Q: A tyrosine caps a strand rich in serine and threonine on our target, the curli assembly protein CsgC from Alcanivorax hongdengensis.

The target sequence is: MLLMITYIAQADCRLAILQSESSAKGTARFRLQVHCDQAKLPLQYQLTLNKHGKSGRTTSSQSGYFNSTGEVQVIGNVGINLTGDDRVEVVGKVLHQSRLLARTEKTFP

The 76-residue starting minibinder is: DEDERNFVTYNFKFTPPDGDDDPAEFVFTARVSRNRKPRIIEASFRLRGRLPRDLLPKAFREVSDQDDLIYEQARQ

Predicted complex (target, then binder):
């Protein structure tokens, strides 16, 4: 029985979705705030926006790599046009070696 | 540097409103380098089904609006 098991200890990461002001008219920008308890950990992120509007549905996503700092850090920057009746679901994920460590989701407005 | 970690991958998908059983999709994918002067170095798009012609300009406009944000992210 070797399983082991071998669980590799996983870092704890806390996530928040940030909406930032954009200089482009009508464009909302979303970023992912990350705070991991370990520094110098090589991680991946995914930031996905699902917009529902009268003309259809738009999904915009961004993914990439980053290193944790042990401090609060902000990563990603995905923009999307929003009009008065649009609604957007924003999902942020952080992964280590393709394994999900943390997930957050928020809807705007 | 050609390491996968030096790139940001952007995906964009547009689906028109439900109006039939086979909705069309427009998908755009880009990889953007993270160097000091970020640039798109690979891009592809795929069209599935029939995108109504009156919606094609909207799909391209959505992609164009993302261009500056993609470069902004790569600078960080």
């Amino acid at each position: 029985m070797l399983l082991m098991i071998t669980y590799i200890a996983q870092a704890d990461c806390r996530l928040a979705i940030l909406q930032s002001e954009s200089s482009a008219k009508g464009t909302a920008r979303f970023r992912l705030q990350v705070h991991c308890d370990q520094a110098k950990l090589p991680l991946q992120y995914q930031l996905t926006l699902n917009k529902h509007g009268k003309s259809g549905r738009t999904t915009s996503s961004q993914s990439g790599y980053f290193n944790s700092t042990g401090e609060v850090q902000v990563i990603g920057n995905v923009g999307i046009n929003l009009t008065g009746d649009d609604r957007v679901e924003v999902v942020g994920k952080v992964l280590h070696q393709s394994r999900l460590l943390a997930r957050t989701e928020k809807t705007f407005p | 540097d050609e390491d996968e970690r030096n790139f940001v991958t952007y995906n964009f998908k547009f689906t028109p409103p439900d109006g039939d059983d086979d909705p069309a999709e427009f998908v755009f994918t880009a990889r953007v380098s993270r160097n000091r002067k970020p640039r798109i170095i690979e891009a592809s798009f795929r069209l599935r089904g029939r995108l109504p012609r009156d919606l094609l300009p909207k799909a391209f406009r959505e992609v164009s609006d993302q261009d500056d944000l993609i470069y902004e992210q790569a600078r960080q």

How do they meet?

A: The binder's first strand pairs with target R57 to S63, its N-terminal loop rests on that tyrosine, Y65, and its helix lies across target G76 to N81. All structures and binding effects here are computed, and only experiments could confirm them.

Q: What do binder mutations K13S and F14Y in the strand and L69T in the helix do?

A: Predicted affinity stays level. Binder S13 keeps the backbone bond to target T59, and Y14's hydroxyl reaches the backbone of target S55. The smaller T69 trades target R29 for N77. The start remains the working design.

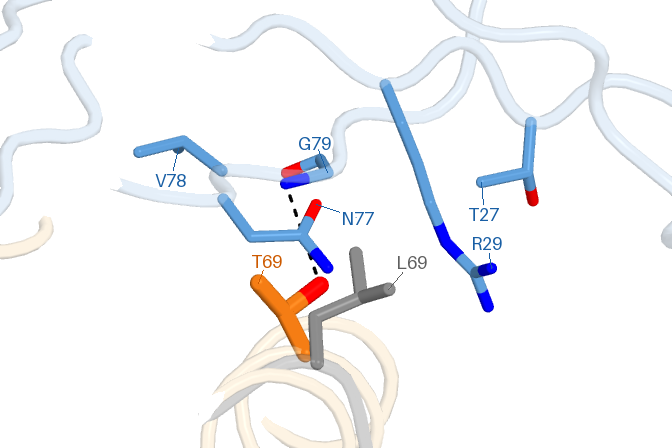
L69T near target R29, N77 and G79, with the old side chain gray, the new one orange and target residues blue. Dashes in these pictures mark polar contacts in a single prediction; some don't hold up in repeat predictions, and the text doesn't count them.

Q: And N11R in the strand, R34D in a loop and Q73Y in the helix?

A: This mutant is expected to hurt. Originally, binder N11 pairs with target S61, R34 bonds to the backbone of target Y65, and Q73 bonds to target Y45, G76 and N77. The mutant has no reliable placement, so the cause is unclear.

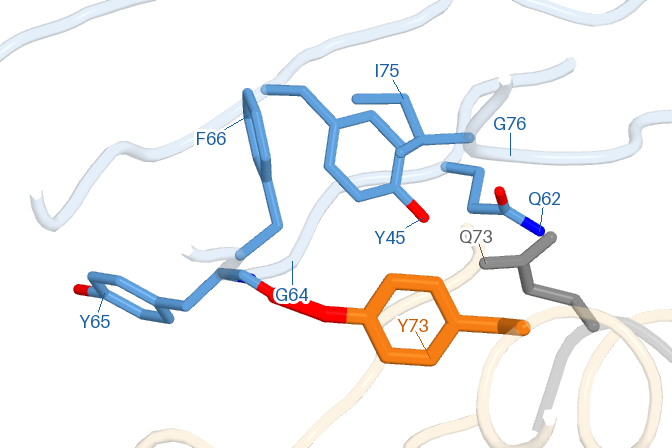
Q73Y near target Y45, Q62 and G76.

Q: What about Y10M in the strand, with E72S and Q73M in the helix?

A: Little change in binding is predicted. Binder position 10 stays peripheral, S72 gives up the salt bridge to target R29, and M73 loses glutamine's hydrogen bonds. Extra packing of binder L69 on target N77 and V78 may compensate.

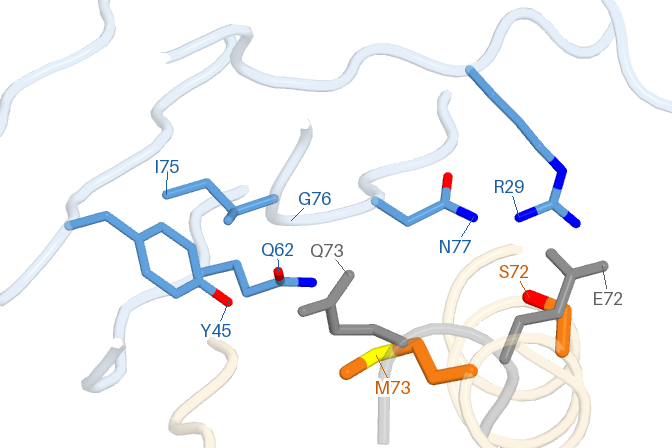
Q73M and E72S near target R29, Y45 and N77.

Q: Suppose the strand takes F14Y, the following loop P17V and the helix K58Y?

A: They are expected neither to help nor to hurt. Binder Y14 and Y58 engage target S55, which their predecessors only graze, while V17 covers target S55 and G56 as proline does. Added contact with this loop seems to earn little.

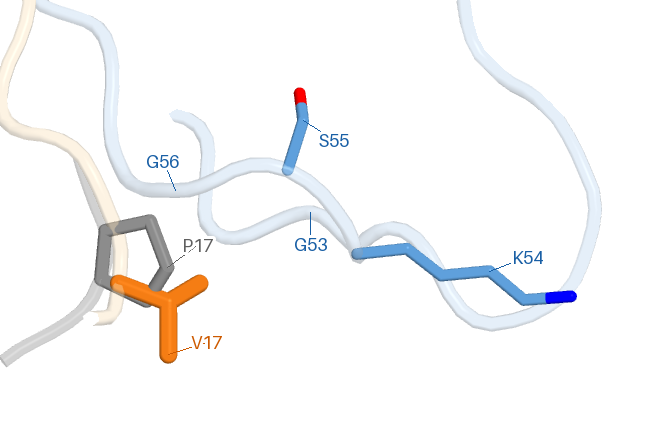
P17V beside target S55 and G56.

Q: How about E4W and R5M in the N-terminal loop, with T9L in the strand?

A: Predicted affinity decreases. Binder E4 and R5 normally lie against target Y65, and T9 pairs with target S63. Without a trustworthy model of the mutant complex, their replacements' contacts are unknown.

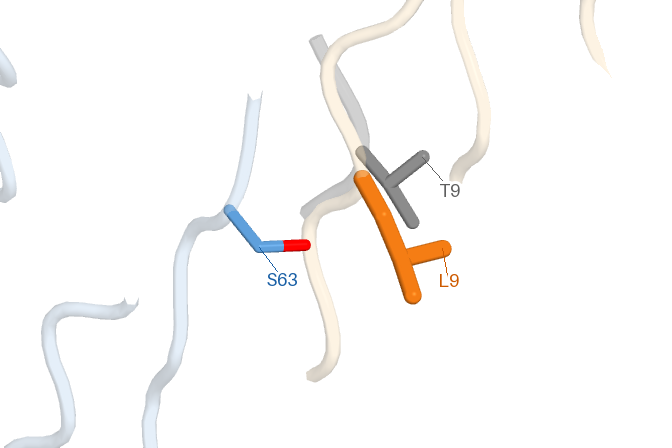
T9L beside target S63.

Q: And R5M with F12N in the strand and Q66N in the helix?

A: The binding prediction hardly moves. Binder M5 spreads from target Y65 onto P42 and F66, so methionine itself seems acceptable. N12 swaps packing on target T58 for a hydrogen bond to target S60, and N66 keeps the bond to target G79's backbone.

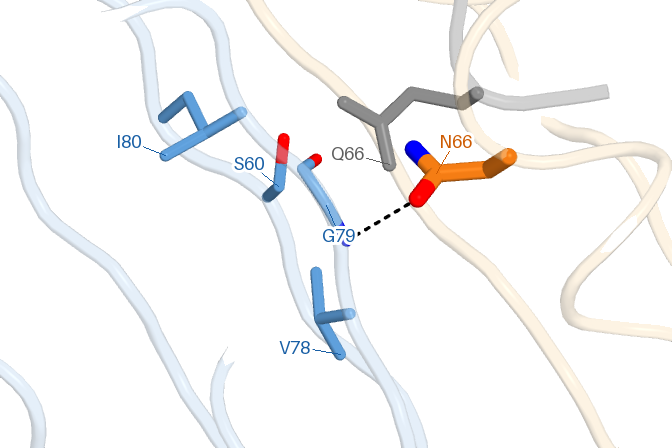
Q66N near target V78, G79 and I80.

Q: What if Q66N comes with the strand mutations N11S and K13R?

A: Predicted affinity increases, and this becomes the working design. Binder S11 and R13 retain the backbone bonds to target S61 and T59, and N66 still bonds to and packs on target G79. Binder R5 gains a bond to target N67, but E72 loses its salt bridge. These contacts do not single out a cause.

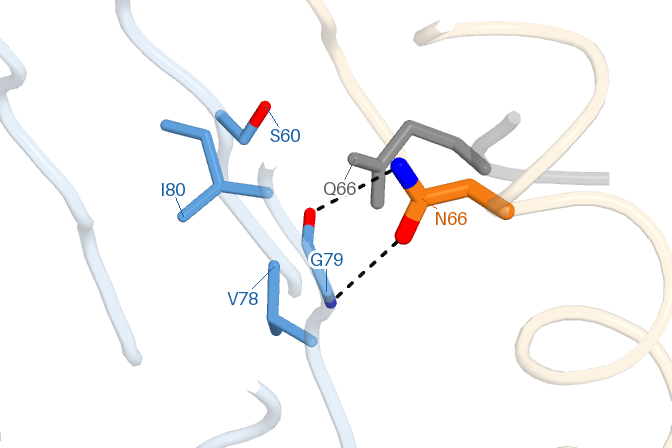
Q66N beside target G79 and I80.

Q: From there, what do R5G in the loop and F7H and S11I in the strand do?

A: Together they are expected to hurt. Binder H7 remains marginal and I11 still pairs with target S61. Lacking a side chain, G5 loses the bond to target N67 and most contact with Y65, and binder E4 leaves that ring too. Uncovering it may be the cost.

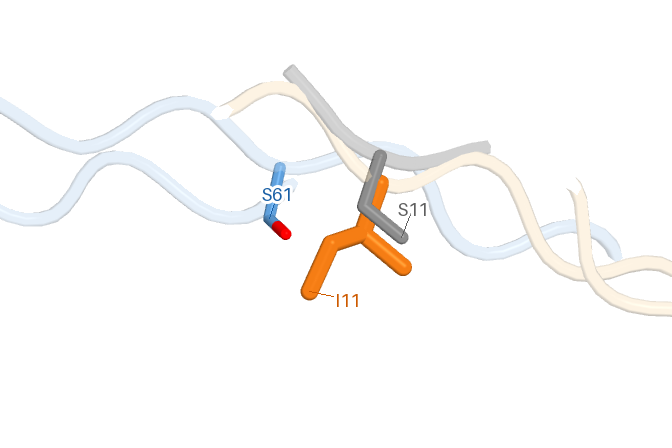
S11I beside target S61.

Q: Consider E4D in the loop, with L55R and L69Y in the helix.

A: A decrease in affinity is predicted. The shorter binder D4 scarcely reaches target Y65, and R55 loses a faint contact with target S55. Y69 keeps target R29 and N77 but drops V78, perhaps because a ring fits there less well than leucine.

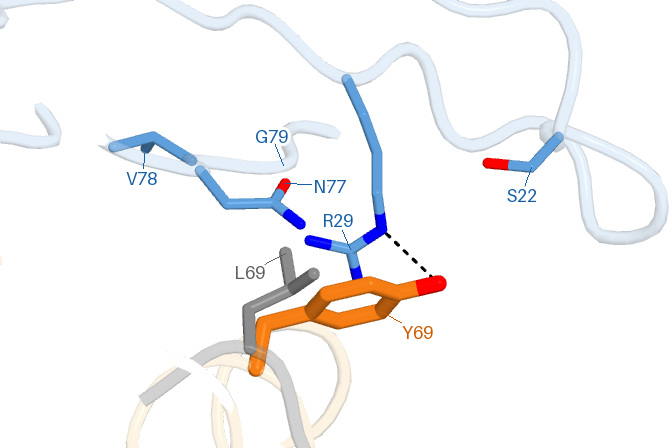
L69Y near target R29, N77 and V78.

Q: What happens with P17W in the loop, plus L69I and Q73N in the helix?

A: Predicted affinity is essentially unchanged. Binder W17 extends its reach to target H52, G53 and R57, and I69 keeps aliphatic contact with target R29 and V78. N73 replaces bonds to target Y45 and G76 with bonds to Q62 and N77, so a shorter amide seems workable.

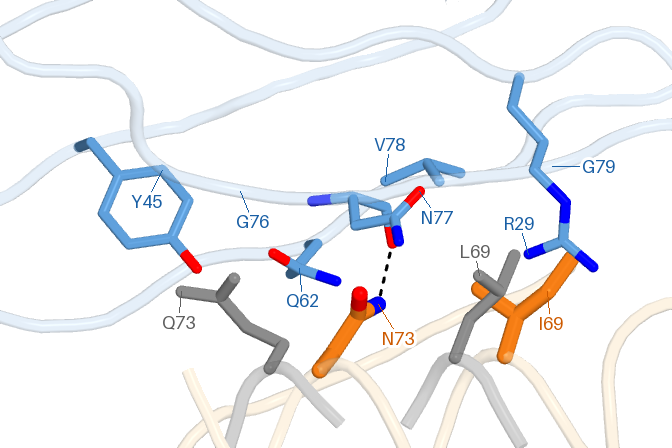
Q73N and L69I near target R29, Q62, N77 and V78.

Q: And the loop mutations P16G and R34P, with R61D in the helix?

A: No real effect on binding is expected. Binder position 16 only brushes target S55 and G56 either way, and position 61 stays out of contact. P34 loses arginine's bond to target Y65, possibly offset by binder E62's new contacts with target I80 and N81.

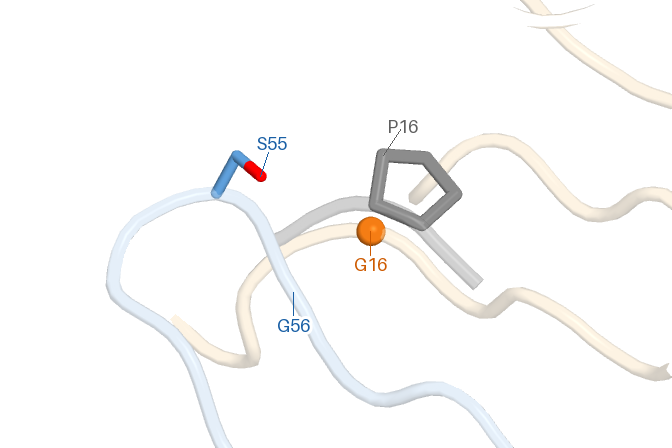
P16G beside target S55 and G56.

Q: How does R13F in the strand fare with E62D and L69R in the helix?

A: The combination is expected to hurt. Binder F13 still pairs with target T59, now packing on it too, and D62 preserves the salt bridge to target K51. R69, however, puts a positive charge beside target R29 where leucine packs, making repulsion a plausible cause.

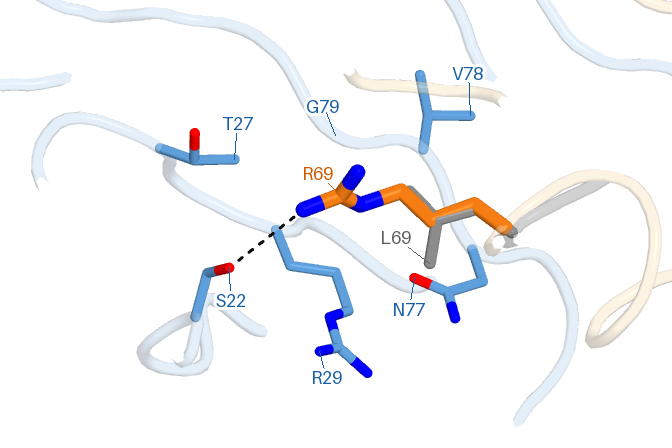
L69R near target R29, N77 and V78.

Q: What of L47N in the third strand, with K58A and Q73I in the helix?

A: Here predicted affinity decreases. Binder positions 47 and 58 make no lasting target contact before or after, though losing leucine could disturb the fold. I73 cannot form glutamine's side-chain hydrogen bonds, and it leaves target Y45, Q62 and G76.

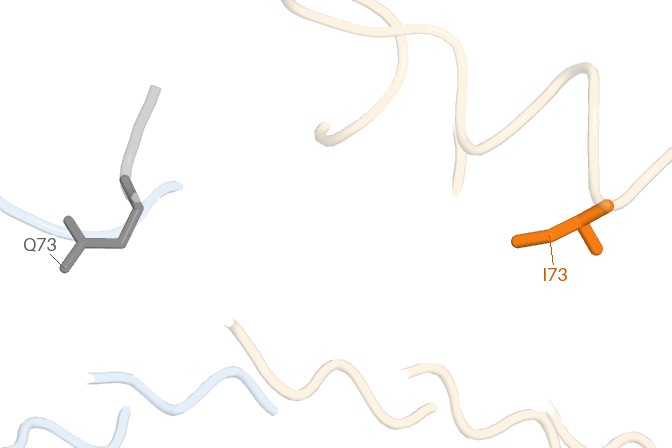
Q73I, with the old binder overlaid on the new pose and no target residue near enough to draw.

Q: Take R5N in the loop, with T9D and T15V in the first strand.

A: These are expected to help greatly, and the mutant becomes the working design. Binder N5 stays on target Y65, though without the bond to N67, and binder F7 takes over from E4 against the ring. D9 and V15 keep the backbone bonds to target S63 and R57, while binder Q73 loses target Y45. Valine's preference for strands may contribute, but the contacts do not explain so large a gain.

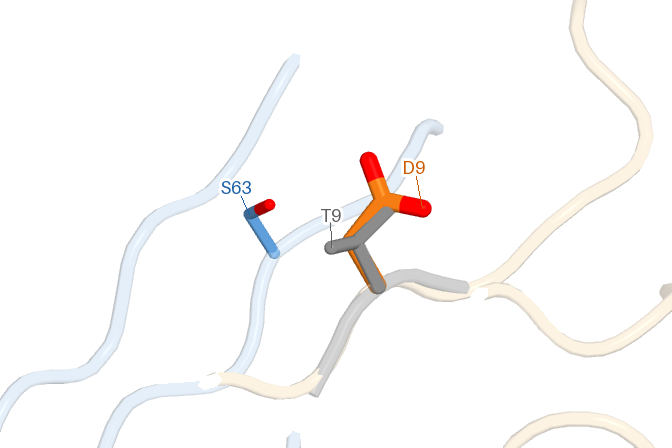
T9D beside target S63.

Q: What about S44D in the third strand, P52S in a loop and I70S in the helix?

A: Predicted affinity decreases sharply. Of these binder positions, only I70 touches the target, lightly at Q62, and serine loses that. Binder N66 also leaves target G79, suggesting that the helix shifts.

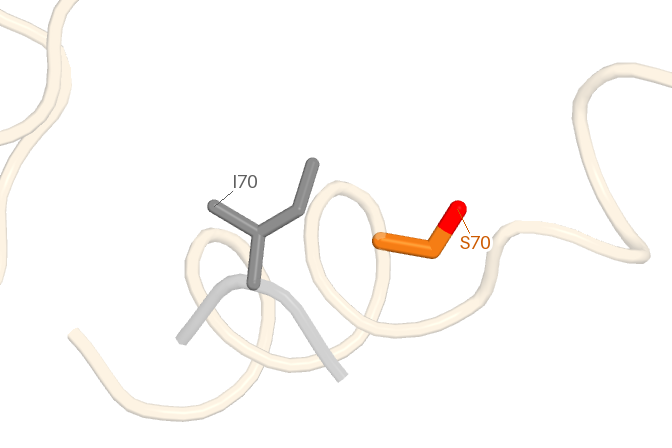
I70S, with the old binder overlaid on the new pose and no target residue within drawing range.

Q: And I70S with F45L in the third strand and S64A in the helix?

A: That is expected to hurt badly too. Binder positions 45 and 64 remain off the interface, yet packing on target N81, G79 and R29 is lost along the helix. The hydrophobic binder I70 may hold the helix in place, although no mutant isolates it.

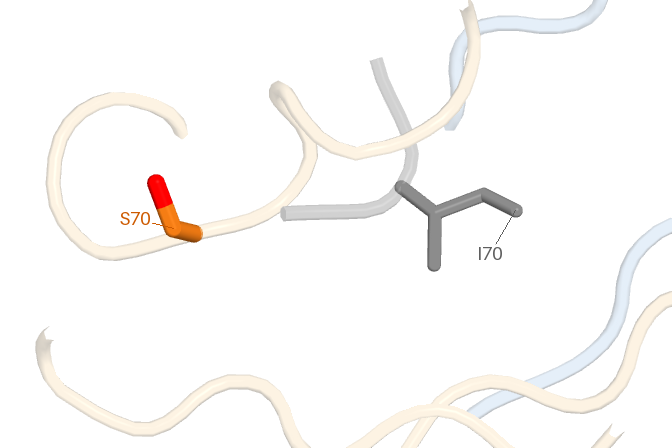
I70S in an overlay of the old binder on the new pose, with no target residue nearby.

Q: What comes of L55R, R61D and Q73I, all in the helix?

A: A large decrease in affinity is predicted. Binder R55 leaves target S55, D61 just grazes target N81, and I73 loses target Q62 and G76. The helix's bonds to target G79 and N81 also go. Isoleucine, branched close to the backbone, may sit poorly here.

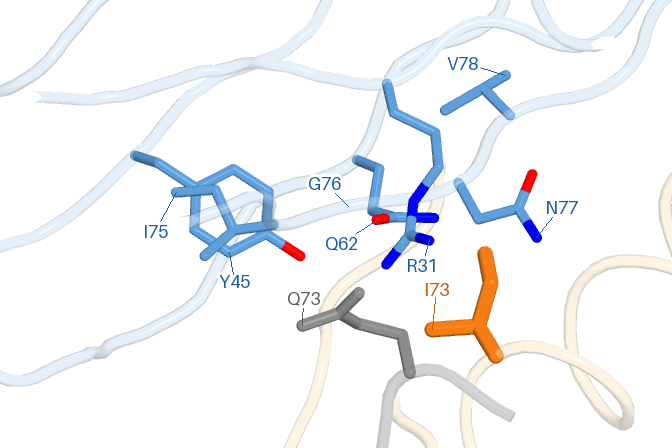
Q73I near target Y45, Q62 and G76.

Q: Suppose I70S and Q73I join D20V in a loop?

A: Predicted affinity decreases steeply. Binder position 20 has no stable target contact either way. S70 and I73 both leave target Q62, and packing on target G79 and R29 disappears, again suggesting a displaced helix.

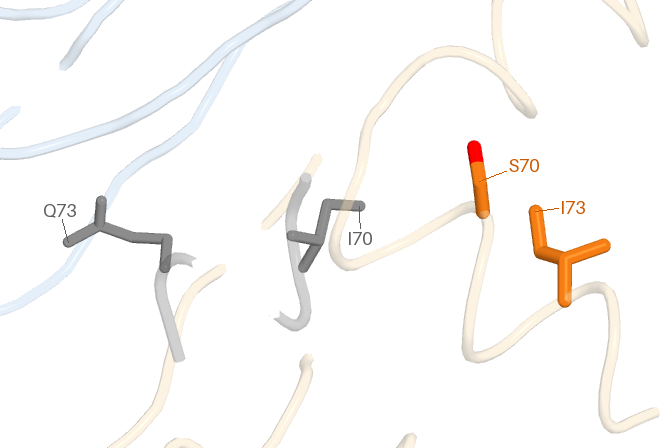
Q73I and I70S, with the old binder overlaid on the new pose and no target residue close by.

Q: And Q73I with P16G in the loop and D68A in the helix?

A: This is expected to hurt considerably. Binder G16 stays marginal and position 68 stays out of contact. I73 exchanges target Q62 and G76 for packing on N77, while binder E72 loses its bond to target N77. Q73I is again a suspect, though it never appears alone.

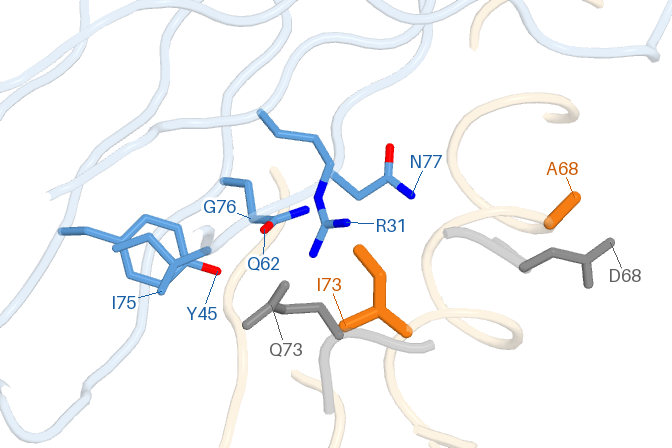
Q73I and D68A, shown with target Q62, G76 and N77.

Q: Which design is best overall?

A: The one carrying R5N, T9D, N11S, K13R, T15V and Q66N. Its modelled interface is confident, and it is predicted to bind far better than the start.

Its sequence is: DEDENNFVDYSFRFVPPDGDDDPAEFVFTARVSRNRKPRIIEASFRLRGRLPRDLLPKAFREVSDNDDLIYEQARQ

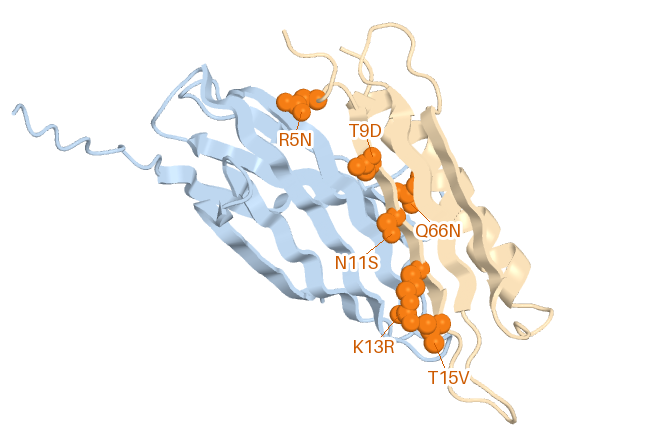
The final complex, with the target pale blue, the binder pale orange and mutated side chains as orange spheres.

Q: What does this target want from a binder?

A: The predictions favor a strand whose positions 9, 11, 13 and 15 pair with target S63, S61, T59 and R57. These are backbone bonds, and the best design supports them with aspartate, serine, arginine and valine. Target Y65 is best kept covered, here by binder N5 and F7.

In the binder's helix, they favor an acid at 62 for target K51, an amide at 66 for target G79, a compact uncharged side chain at 69 and isoleucine at 70. Position 73 suits glutamine against target Q62 and G76, with asparagine or methionine apparently tolerated. With the caution that mutations always come in groups, they disfavor glycine at 5, arginine at 55, arginine or tyrosine at 69, serine at 70, and isoleucine or tyrosine at 73.